# Fitting a nanobody to a Rho-GAP domain-containing protein

Covering a greasy surface releases water favorably, but covering a charged group costs energy unless it finds a new partner. This site, on a Rho-GAP domain-containing protein from Actinomycetota, poses both problems: its helices, strands and loops mix hydrophobic residues with charged ones, mostly acidic. All structures and binding effects described here are inferred by computation, not observed in experiments.

Target sequence: MIARLLGGDGQFRVGDDVVEALNELDAQGAQAVEAGDEENLHRVLGLMAKTVRERGEPLADDDLSPSDLIIPPDDLSLEEAKELFSGDGLIPDLPVG

Starting nanobody: QVQLVESGGGLVQPGGSLRLSCAASGFTSSIFEETWVRQAPGKGPEWIAVIYSDGSTKRTDSTKGRFTISRDNAKNTLYLQMTSLKPEDTALYYCAKTVLTGLLRPTEYRGPGTQVTVSS

Backbone model:
Amino acid sequence: MIARLLGGDGQFRVGDDVVEALNELDAQGAQAVEAGDEENLHRVLGLMAKTVRERGEPLADDDLSPSDLIIPPDDLSLEEAKELFSGDGLIPDLPVG
Amino acid sequence: QVQLVESGGGLVQPGGSLRLSCAASGFTSSIFEETWVRQAPGKGPEWIAVIYSDGSTKRTDSTKGRFTISRDNAKNTLYLQMTSLKPEDTALYYCAKTVLTGLLRPTEYRGPGTQVTVSS
């Protein structure tokens, strides 16, 4: 699967173990948004980015394939996060390849 | 209702320049990425360049620096500046905009494209 980090780091190829870790962090992020806990939201987003950066494999510069996952910047405001969920609610699970 | 509309294509001689535009409307999210993609007849799509909502960019090496992506946020318009055009650049060029609909769930929208034909 291909994950993109918003904020300029680009795309990474990630394995199933990373996708599972991101799915756990997504559940924590959703809880932070529900609780109005912006500090914990930023912490969770930071951990998502760190996990992808450390355990993913960067795509080549000429490989601009579309992302399967997009990780928001770790300074995403609570208001911006709530707007992401206003249509379909929280993400229940990550897609599995 | 969201919409992407490309313009600026046409017939141009080798060595020429074109500026493609992609006008976006109806999008409400401030978290997005926008790309230019081209597709020549009988070939698969080729991603050319991306610009992120923070303004950073990335482009394919295959165009050897001849194409530059940019965005005018006030007009909600994406651009592709093309220079030193070659016959092999002949393709349908379209923009795509990916927005988040959840923390890890991107939704991609595509325009109908604008034709670029480079011929002597």
């Amino acid at each position: 699967m291909i994950a993109r980090l918003l904020g300029g780091d680009g795309q990474f190829r990630v394995g199933d173990d990373v996708v599972e870790a991101l799915n756990e962090l997504d559940a924590q992020g959703a809880q932070a948004v529900e609780a109005g806990d912006e500090e914990n939201l930023h912490r969770v987003l930071g951990l998502m980015a760190k996990t992808v950066r450390e355990r993913g494999e960067p795509l080549a510069d000429d490989d601009l394939s579309p992302s399967d996952l997009i990780i928001p910047p770790d300074d995403l405001s609570l208001e911006e996060a709530k707007e992401l969920f206003s249509g379909d609610g929280l993400i229940p699970d990550l897609p599995v390849g | 209702q969201v919409q992407l509309v490309e313009s600026g294509g046409g017939l141009v001689q080798p060595g020429g320049s074109l500026r493609l535009s992609c006008a976006a409307s109806g999008f409400t999210s401030s978290i997005f990425e926008e790309t230019w993609v081209r597709q020549a007849p009988g070939k698969g799509p080729e991603w050319i360049a991306v610009i992120y909502s923070d303004g950073s960019t990335k482009r394919t090496d295959s165009t050897k620096g001849r194409f530059t992506i940019s965005r005018d946020n006030a007009k909600n318009t994406l651009y592709l500046q093309m220079t030193s055009l070659k016959p092999e650049d002949t393709a349908l060029y379209y923009c795509a905009k990916t927005v988040l609909t959840g923390l890890l769930r991107p939704t991609e929208y595509r325009g109908p494209g604008t034709q670029v034909t480079v011929s002597s």

Each mutant is compared with the parent, the best design so far. Target residues are always labelled as such, and all others belong to the nanobody, whose binding loops are CDR1, CDR2 and CDR3. Numbering runs sequentially along each chain, not by an antibody scheme.

## 1. T98->V + G102->F

Both positions lie in CDR3, and neither has assignable contacts because the starting nanobody cannot be placed reliably on the target. The mutant scores below the parent. Its placement is also uncertain, so contacts cannot explain the difference.

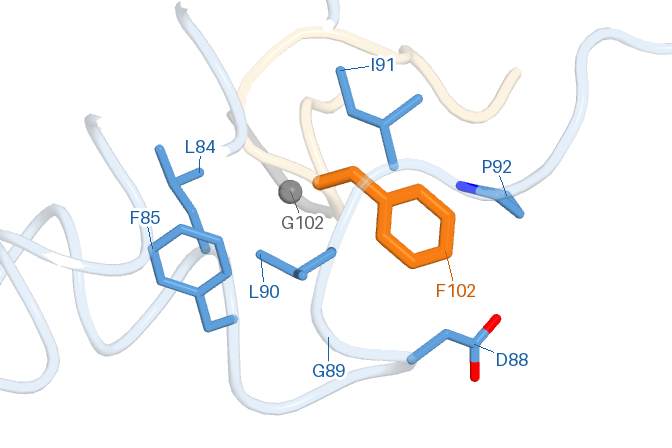
G102->F near target L84, F85 and L90, with the old side chain in gray, the new one in orange and target residues in blue. The close-ups each come from a single predicted structure, whose polar contacts are dashed; the text goes by what most predictions agree on, which may be fewer bonds.

## 2. S53->D + E108->L

S53 in CDR2 and E108 in CDR3 likewise have no defined partners. This mutant scores far above the parent and replaces it. A credible complex emerges, in which D53 forms a salt bridge with target R4 while L108 makes no lasting contact. Pairing a carboxylate with arginine plausibly anchors CDR2, although the two mutations are not tested separately.

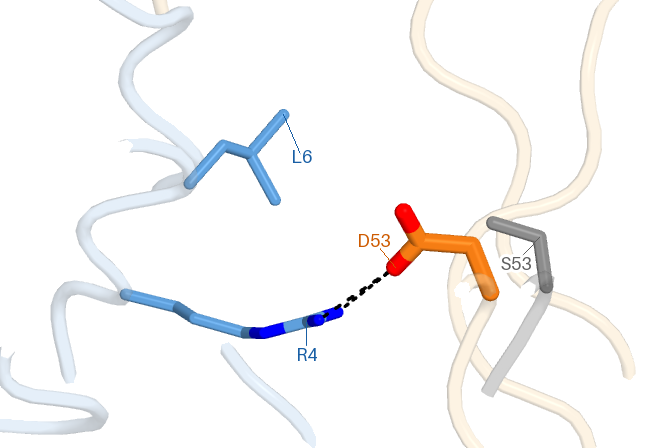
S53->D beside target R4 and L6, with the old binder overlaid on the new pose.

## 3. Y52->Q + K58->H

In CDR2, Y52 rests against target R4, while K58 hydrogen-bonds to target Q11 and lies against target L64. The pair scores far below the parent, and the model no longer settles on a binding mode. Glutamine lacks tyrosine's flat ring, and histidine lacks lysine's reach and dependable charge, so either loss could be responsible.

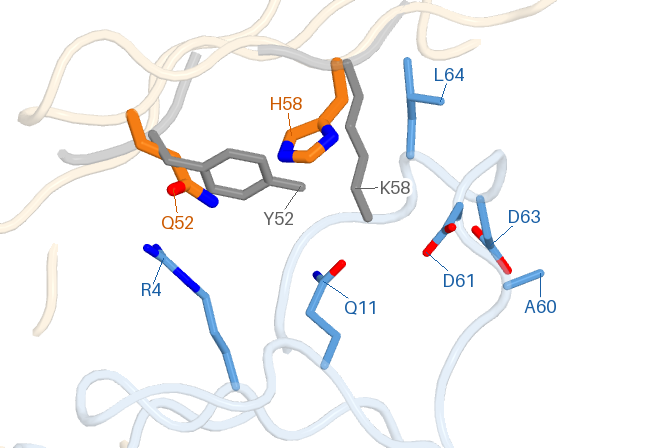
Y52->Q + K58->H overlaid on the parent's pose, near target R4, Q11, D63 and L64.

## 4. D53->W + L104->Y

D53 holds the salt bridge to target R4. L104 in CDR3 nestles among target L22, D26, L69 and I71, and its backbone hydrogen-bonds to that of target I70. The result scores far below the parent, with no reliable placement. Tryptophan cannot supply the negative charge, and tyrosine may be too large and polar for the leucine's niche.

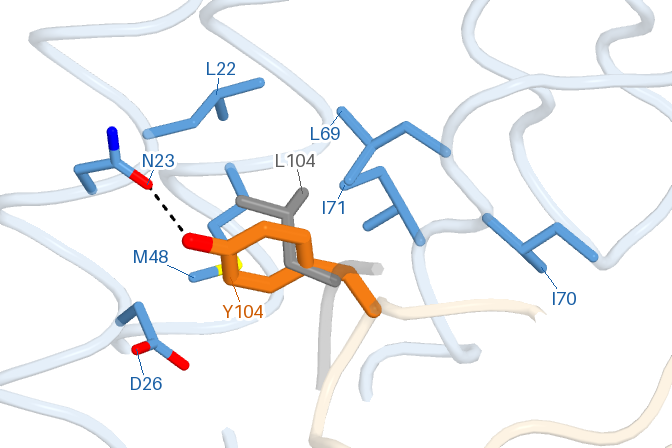
L104->Y among target L22, D26, M48, L69 and I71.

## 5. S30->R

S30 in CDR1 has no consistent partner on the target. The mutant scores above the parent and is carried forward. R30 forms a salt bridge with target E80, suggesting that a long cationic side chain reaches an acid that serine cannot. Other adjustments may contribute: R105 pairs with target D26, R110 meets target V96, and I31 replaces F32 against target L6, although L103 leaves target L41 and L45.

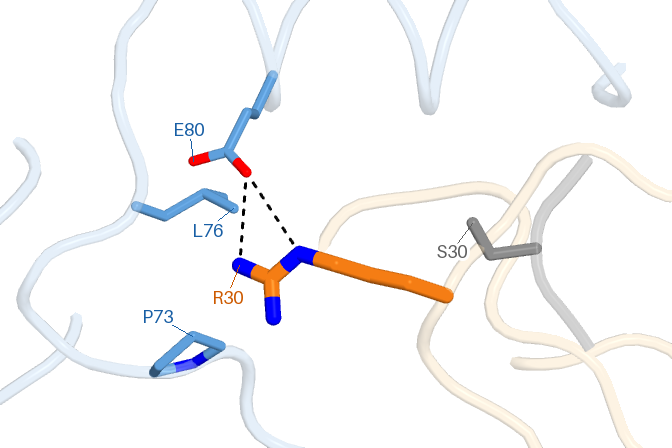
S30->R near target P73, L76 and E80.

## 6. F32->Y

F32 in CDR1 engages target R4 through a backbone hydrogen bond. The mutant scores about level with the parent, which is retained. Y32 keeps the bond, as expected for an interaction that does not involve the ring. L103 regains target L41, and the bridge from R105 to target D26 disappears without an evident net cost.

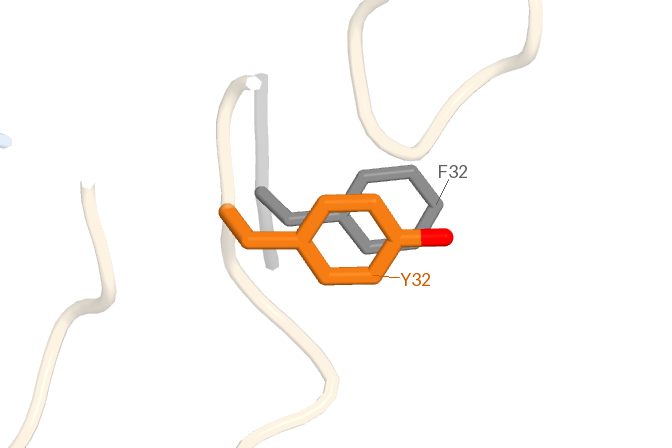
F32->Y, with no target residue close enough to be drawn.

## 7. R30->I + L103->F

R30 pairs with target E80, and L103 in CDR3 sits against target G29 and F85. Together the mutations score below the parent. I30 loses the salt bridge, and F103 touches target F85 and G89 as the nanobody shifts. L104 also loses target L22, and R105 loses target N23 and D26. The missing charge, displacement by the larger ring, or both could account for the drop.

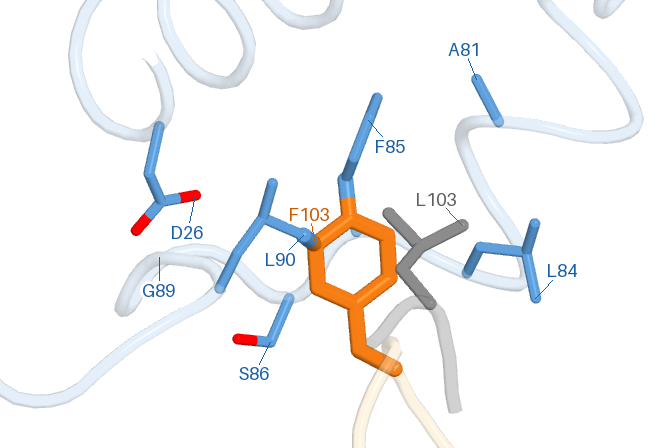
L103->F near target L84, F85 and G89, with the old binder overlaid on the new pose.

## 8. T28->I + G102->L

T28 in CDR1 only grazes target D88, and G102 lightly brushes target L84 and F85. This combination scores far below the parent. I28 finds no stable partner, L102 merely skims target F85, and the bridge from R30 to target E80 is lost. Glycine permits tight approaches and unusual backbone angles, so leucine may distort CDR3, though an effect of I28 cannot be excluded.

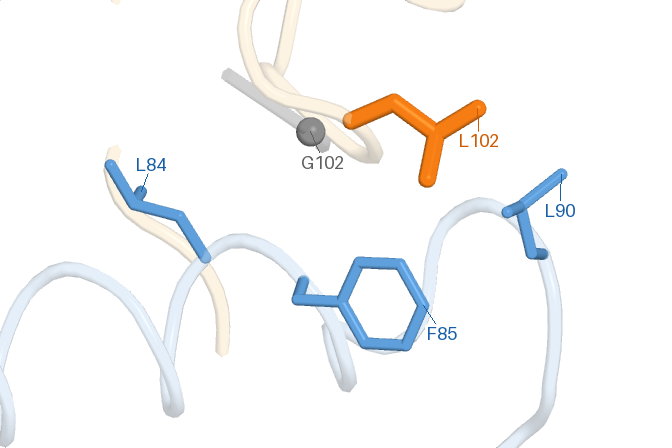
G102->L beside target L84, F85 and L90.

## 9. L100->I

L100 in CDR3 lies against target I70 and P72. Its isomer scores below the parent, even though I100 keeps both contacts and adds target L84. Elsewhere, R105 loses target D26 and R110 loses target V96, but the contacts give no clear explanation. Isoleucine branches closer to the backbone, which may suit this loop less well.

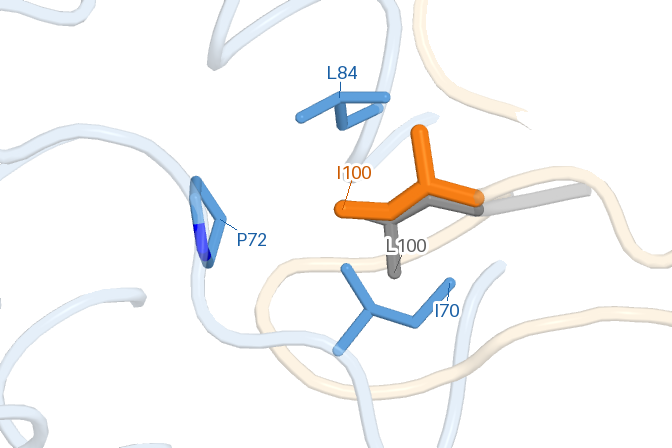
L100->I against target I70, P72 and L84.

## 10. G26->S + R105->K

G26 in CDR1 makes no persistent contact, whereas R105 in CDR3 hydrogen-bonds to target N23 and forms a salt bridge with target D26. The mutant scores far below the parent. Neither new residue engages the target, and the nanobody shifts, losing the backbone bond from L104 to target I70 and the bridge from R30 to target E80. Lysine may fail to reproduce arginine's spread of hydrogen-bond donors, or serine may restrict CDR1.

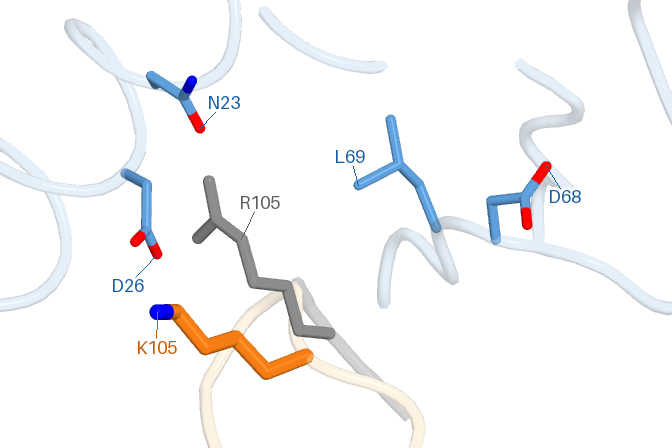
R105->K near target N23, D26, D68 and L69.

## 11. P106->A + L108->E

In CDR3, P106 rests on target D68, L69 and I70, while L108, here reverting to its starting identity, has no regular partner. The mutant scores above the parent and takes its place. A106 still contacts target D68 and I70 and adds a backbone-to-backbone hydrogen bond with target D68. E108 only brushes target P66.

Alanine has the backbone NH that proline lacks, a plausible source of the gain, though the restored glutamate may also help. R105 loses its bridge to target D26 and R110 leaves target V96, so neither contact appears essential.

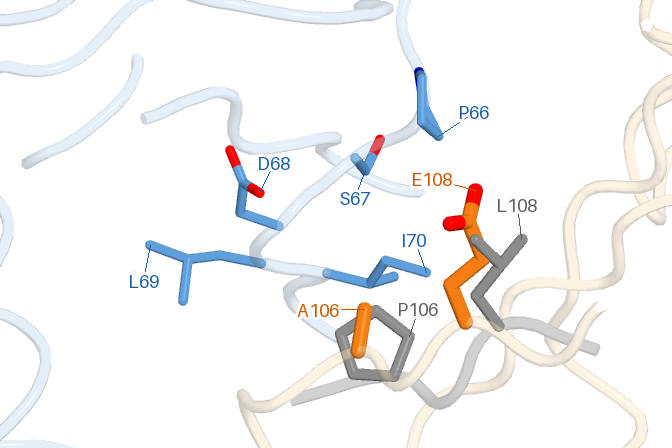
P106->A + L108->E along target P66, S67, D68, L69 and I70.

## 12. V99->A + A106->P

V99 in CDR3 has no sustained target contact, and A106 makes the backbone bond to target D68. This pair scores below the parent. Proline again lies on target D68, L69 and I70 without that bond, which supports the idea that the NH matters. However, A99, also without a partner, could weaken the loop's internal packing, and nanobody D61 now approaches the like-charged target D62.

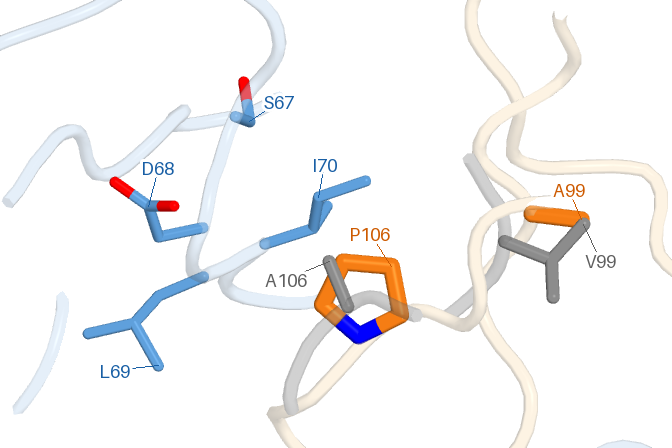
V99->A + A106->P with target S67, D68, L69 and I70.

## 13. T28->I + L104->F

T28 now touches target G89, and L104 occupies its niche among target L22, D26, L69 and I71. The mutant scores below the parent. I28 contacts target G87 instead, while F104 keeps the leucine's contacts and adds target M48. Meanwhile L100 loses target P72, and G102 loses a backbone bond that the parent makes with target L84. The ring may fit only at its neighbors' expense, although I28 could share responsibility.

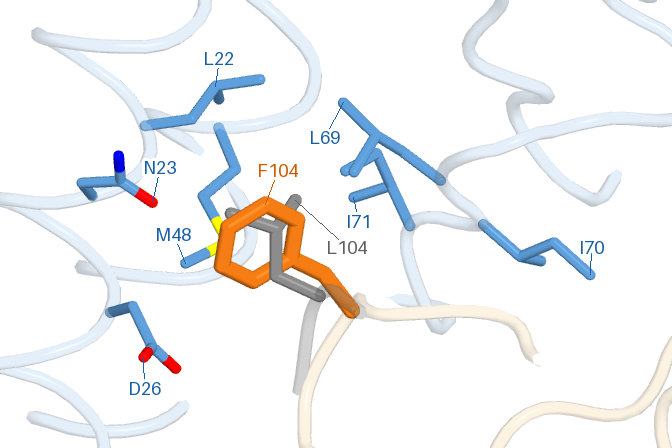
L104->F among target L22, D26, M48, L69 and I71.

## 14. L103->I + A106->I

L103 contacts target G29 and F85, while A106 bonds to target D68 and touches target I70. The double mutant scores far below the parent. I103 adds target M48, P72 and L90, and I106 adds target L69, but the backbone bonds from positions 106 and 102 both vanish. Isoleucine does have an NH, so the likelier trouble is branched bulk, at either position, pushing the backbone out of alignment.

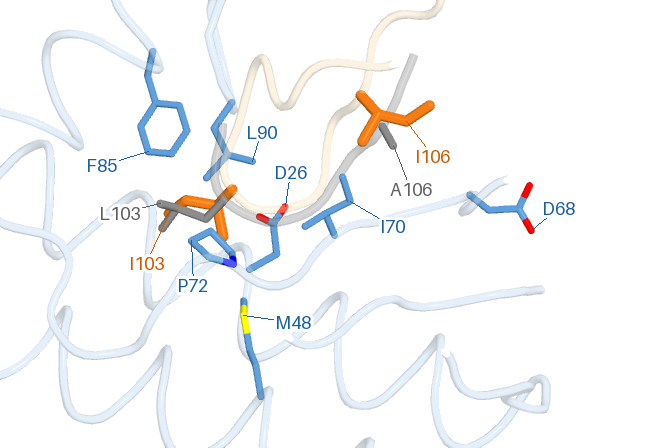
L103->I + A106->I near target M48, D68, I70, P72 and F85.

## 15. G26->H + G102->L

G26 makes glancing contact with target G89, and G102 hydrogen-bonds to the backbone of target L84. Replacing both glycines scores far below the parent. H26 has no lasting partner, and L102 loses the bond, only grazing target L84 and F85. This echoes mutant 8 and suggests that position 102 tolerates bulk poorly, though L102 is never tested alone.

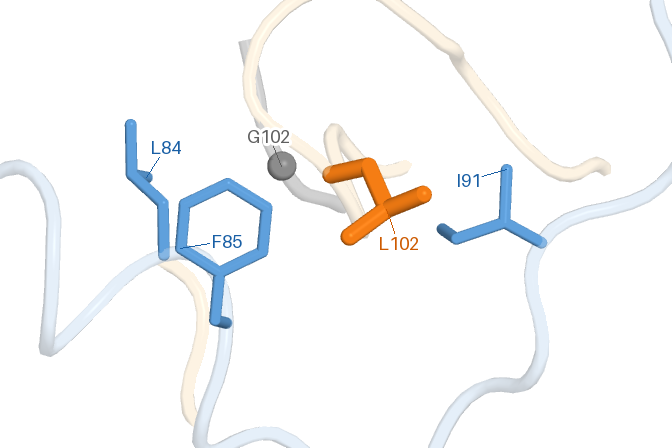
G102->L beside target L84, F85 and I91.

## 16. G26->I + D53->I

G26 skims target G89, and D53 pairs with target R4. The mutant scores far below the parent. I26 scarcely reaches target L90, and I53 trades the salt bridge for contact with target V96. CDR1 also rearranges, with I31 losing target L6, I70 and L84 as R30 and F32 take them over. The lost charge pair and the disturbed loop are both plausible causes.

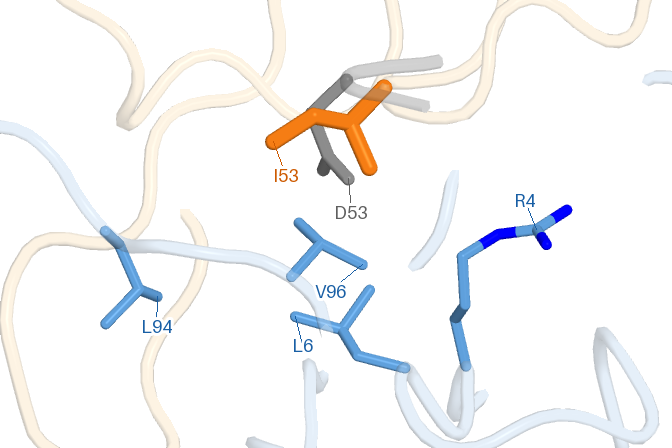
D53->I near target R4, L6, L94 and V96.

## The resulting design

The best design is mutant 11, which carries S30->R + S53->D + P106->A, with position 108 back at glutamate. It scores far above the starting nanobody, and its interface is predicted with confidence.

Final sequence: QVQLVESGGGLVQPGGSLRLSCAASGFTSRIFEETWVRQAPGKGPEWIAVIYDDGSTKRTDSTKGRFTISRDNAKNTLYLQMTSLKPEDTALYYCAKTVLTGLLRATEYRGPGTQVTVSS

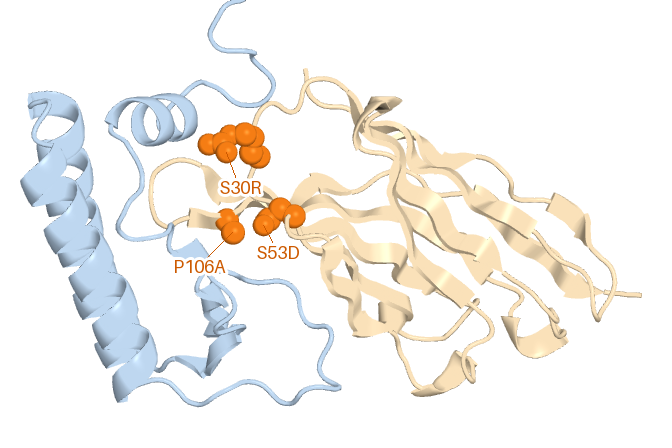
The final complex, with the target in pale blue, the nanobody in pale orange and the side chains changed from the start as orange spheres.

## What this target wants

The predictions favor a CDR3 that combines hydrophobic packing with backbone pairing. Leucines at 100, 103 and 104 cover the target surface around L22, I70, I71 and F85. The backbones of G102, L104 and A106 bond to target L84, I70 and D68, respectively, an arrangement that appears to suit glycine at 102 and a small residue with a free NH at 106. Arginine at 105 supplies a hydrogen bond to target N23.

Around this core, the models favor matched polar groups. Acidic E33 and D53 pair with target R4, the ring of Y52 lies against it, and the long K58 reaches target Q11 and the backbone of target D63. Hydrophobic I31 covers target L6, I70 and L84, while framework W47 covers target L64 and P66. Arginine is preferred to serine at 30, although its bridge to target E80 is not among the final model's steady contacts.

The predictions disfavor mutants that remove the acid at 53, replace the glycines at 26 or 102, or swap the CDR3 leucines for aromatic or beta-branched residues, though most of that evidence comes from paired mutations. Extra hydrophobic contact is not expected to improve binding when it comes at the cost of backbone hydrogen bonds.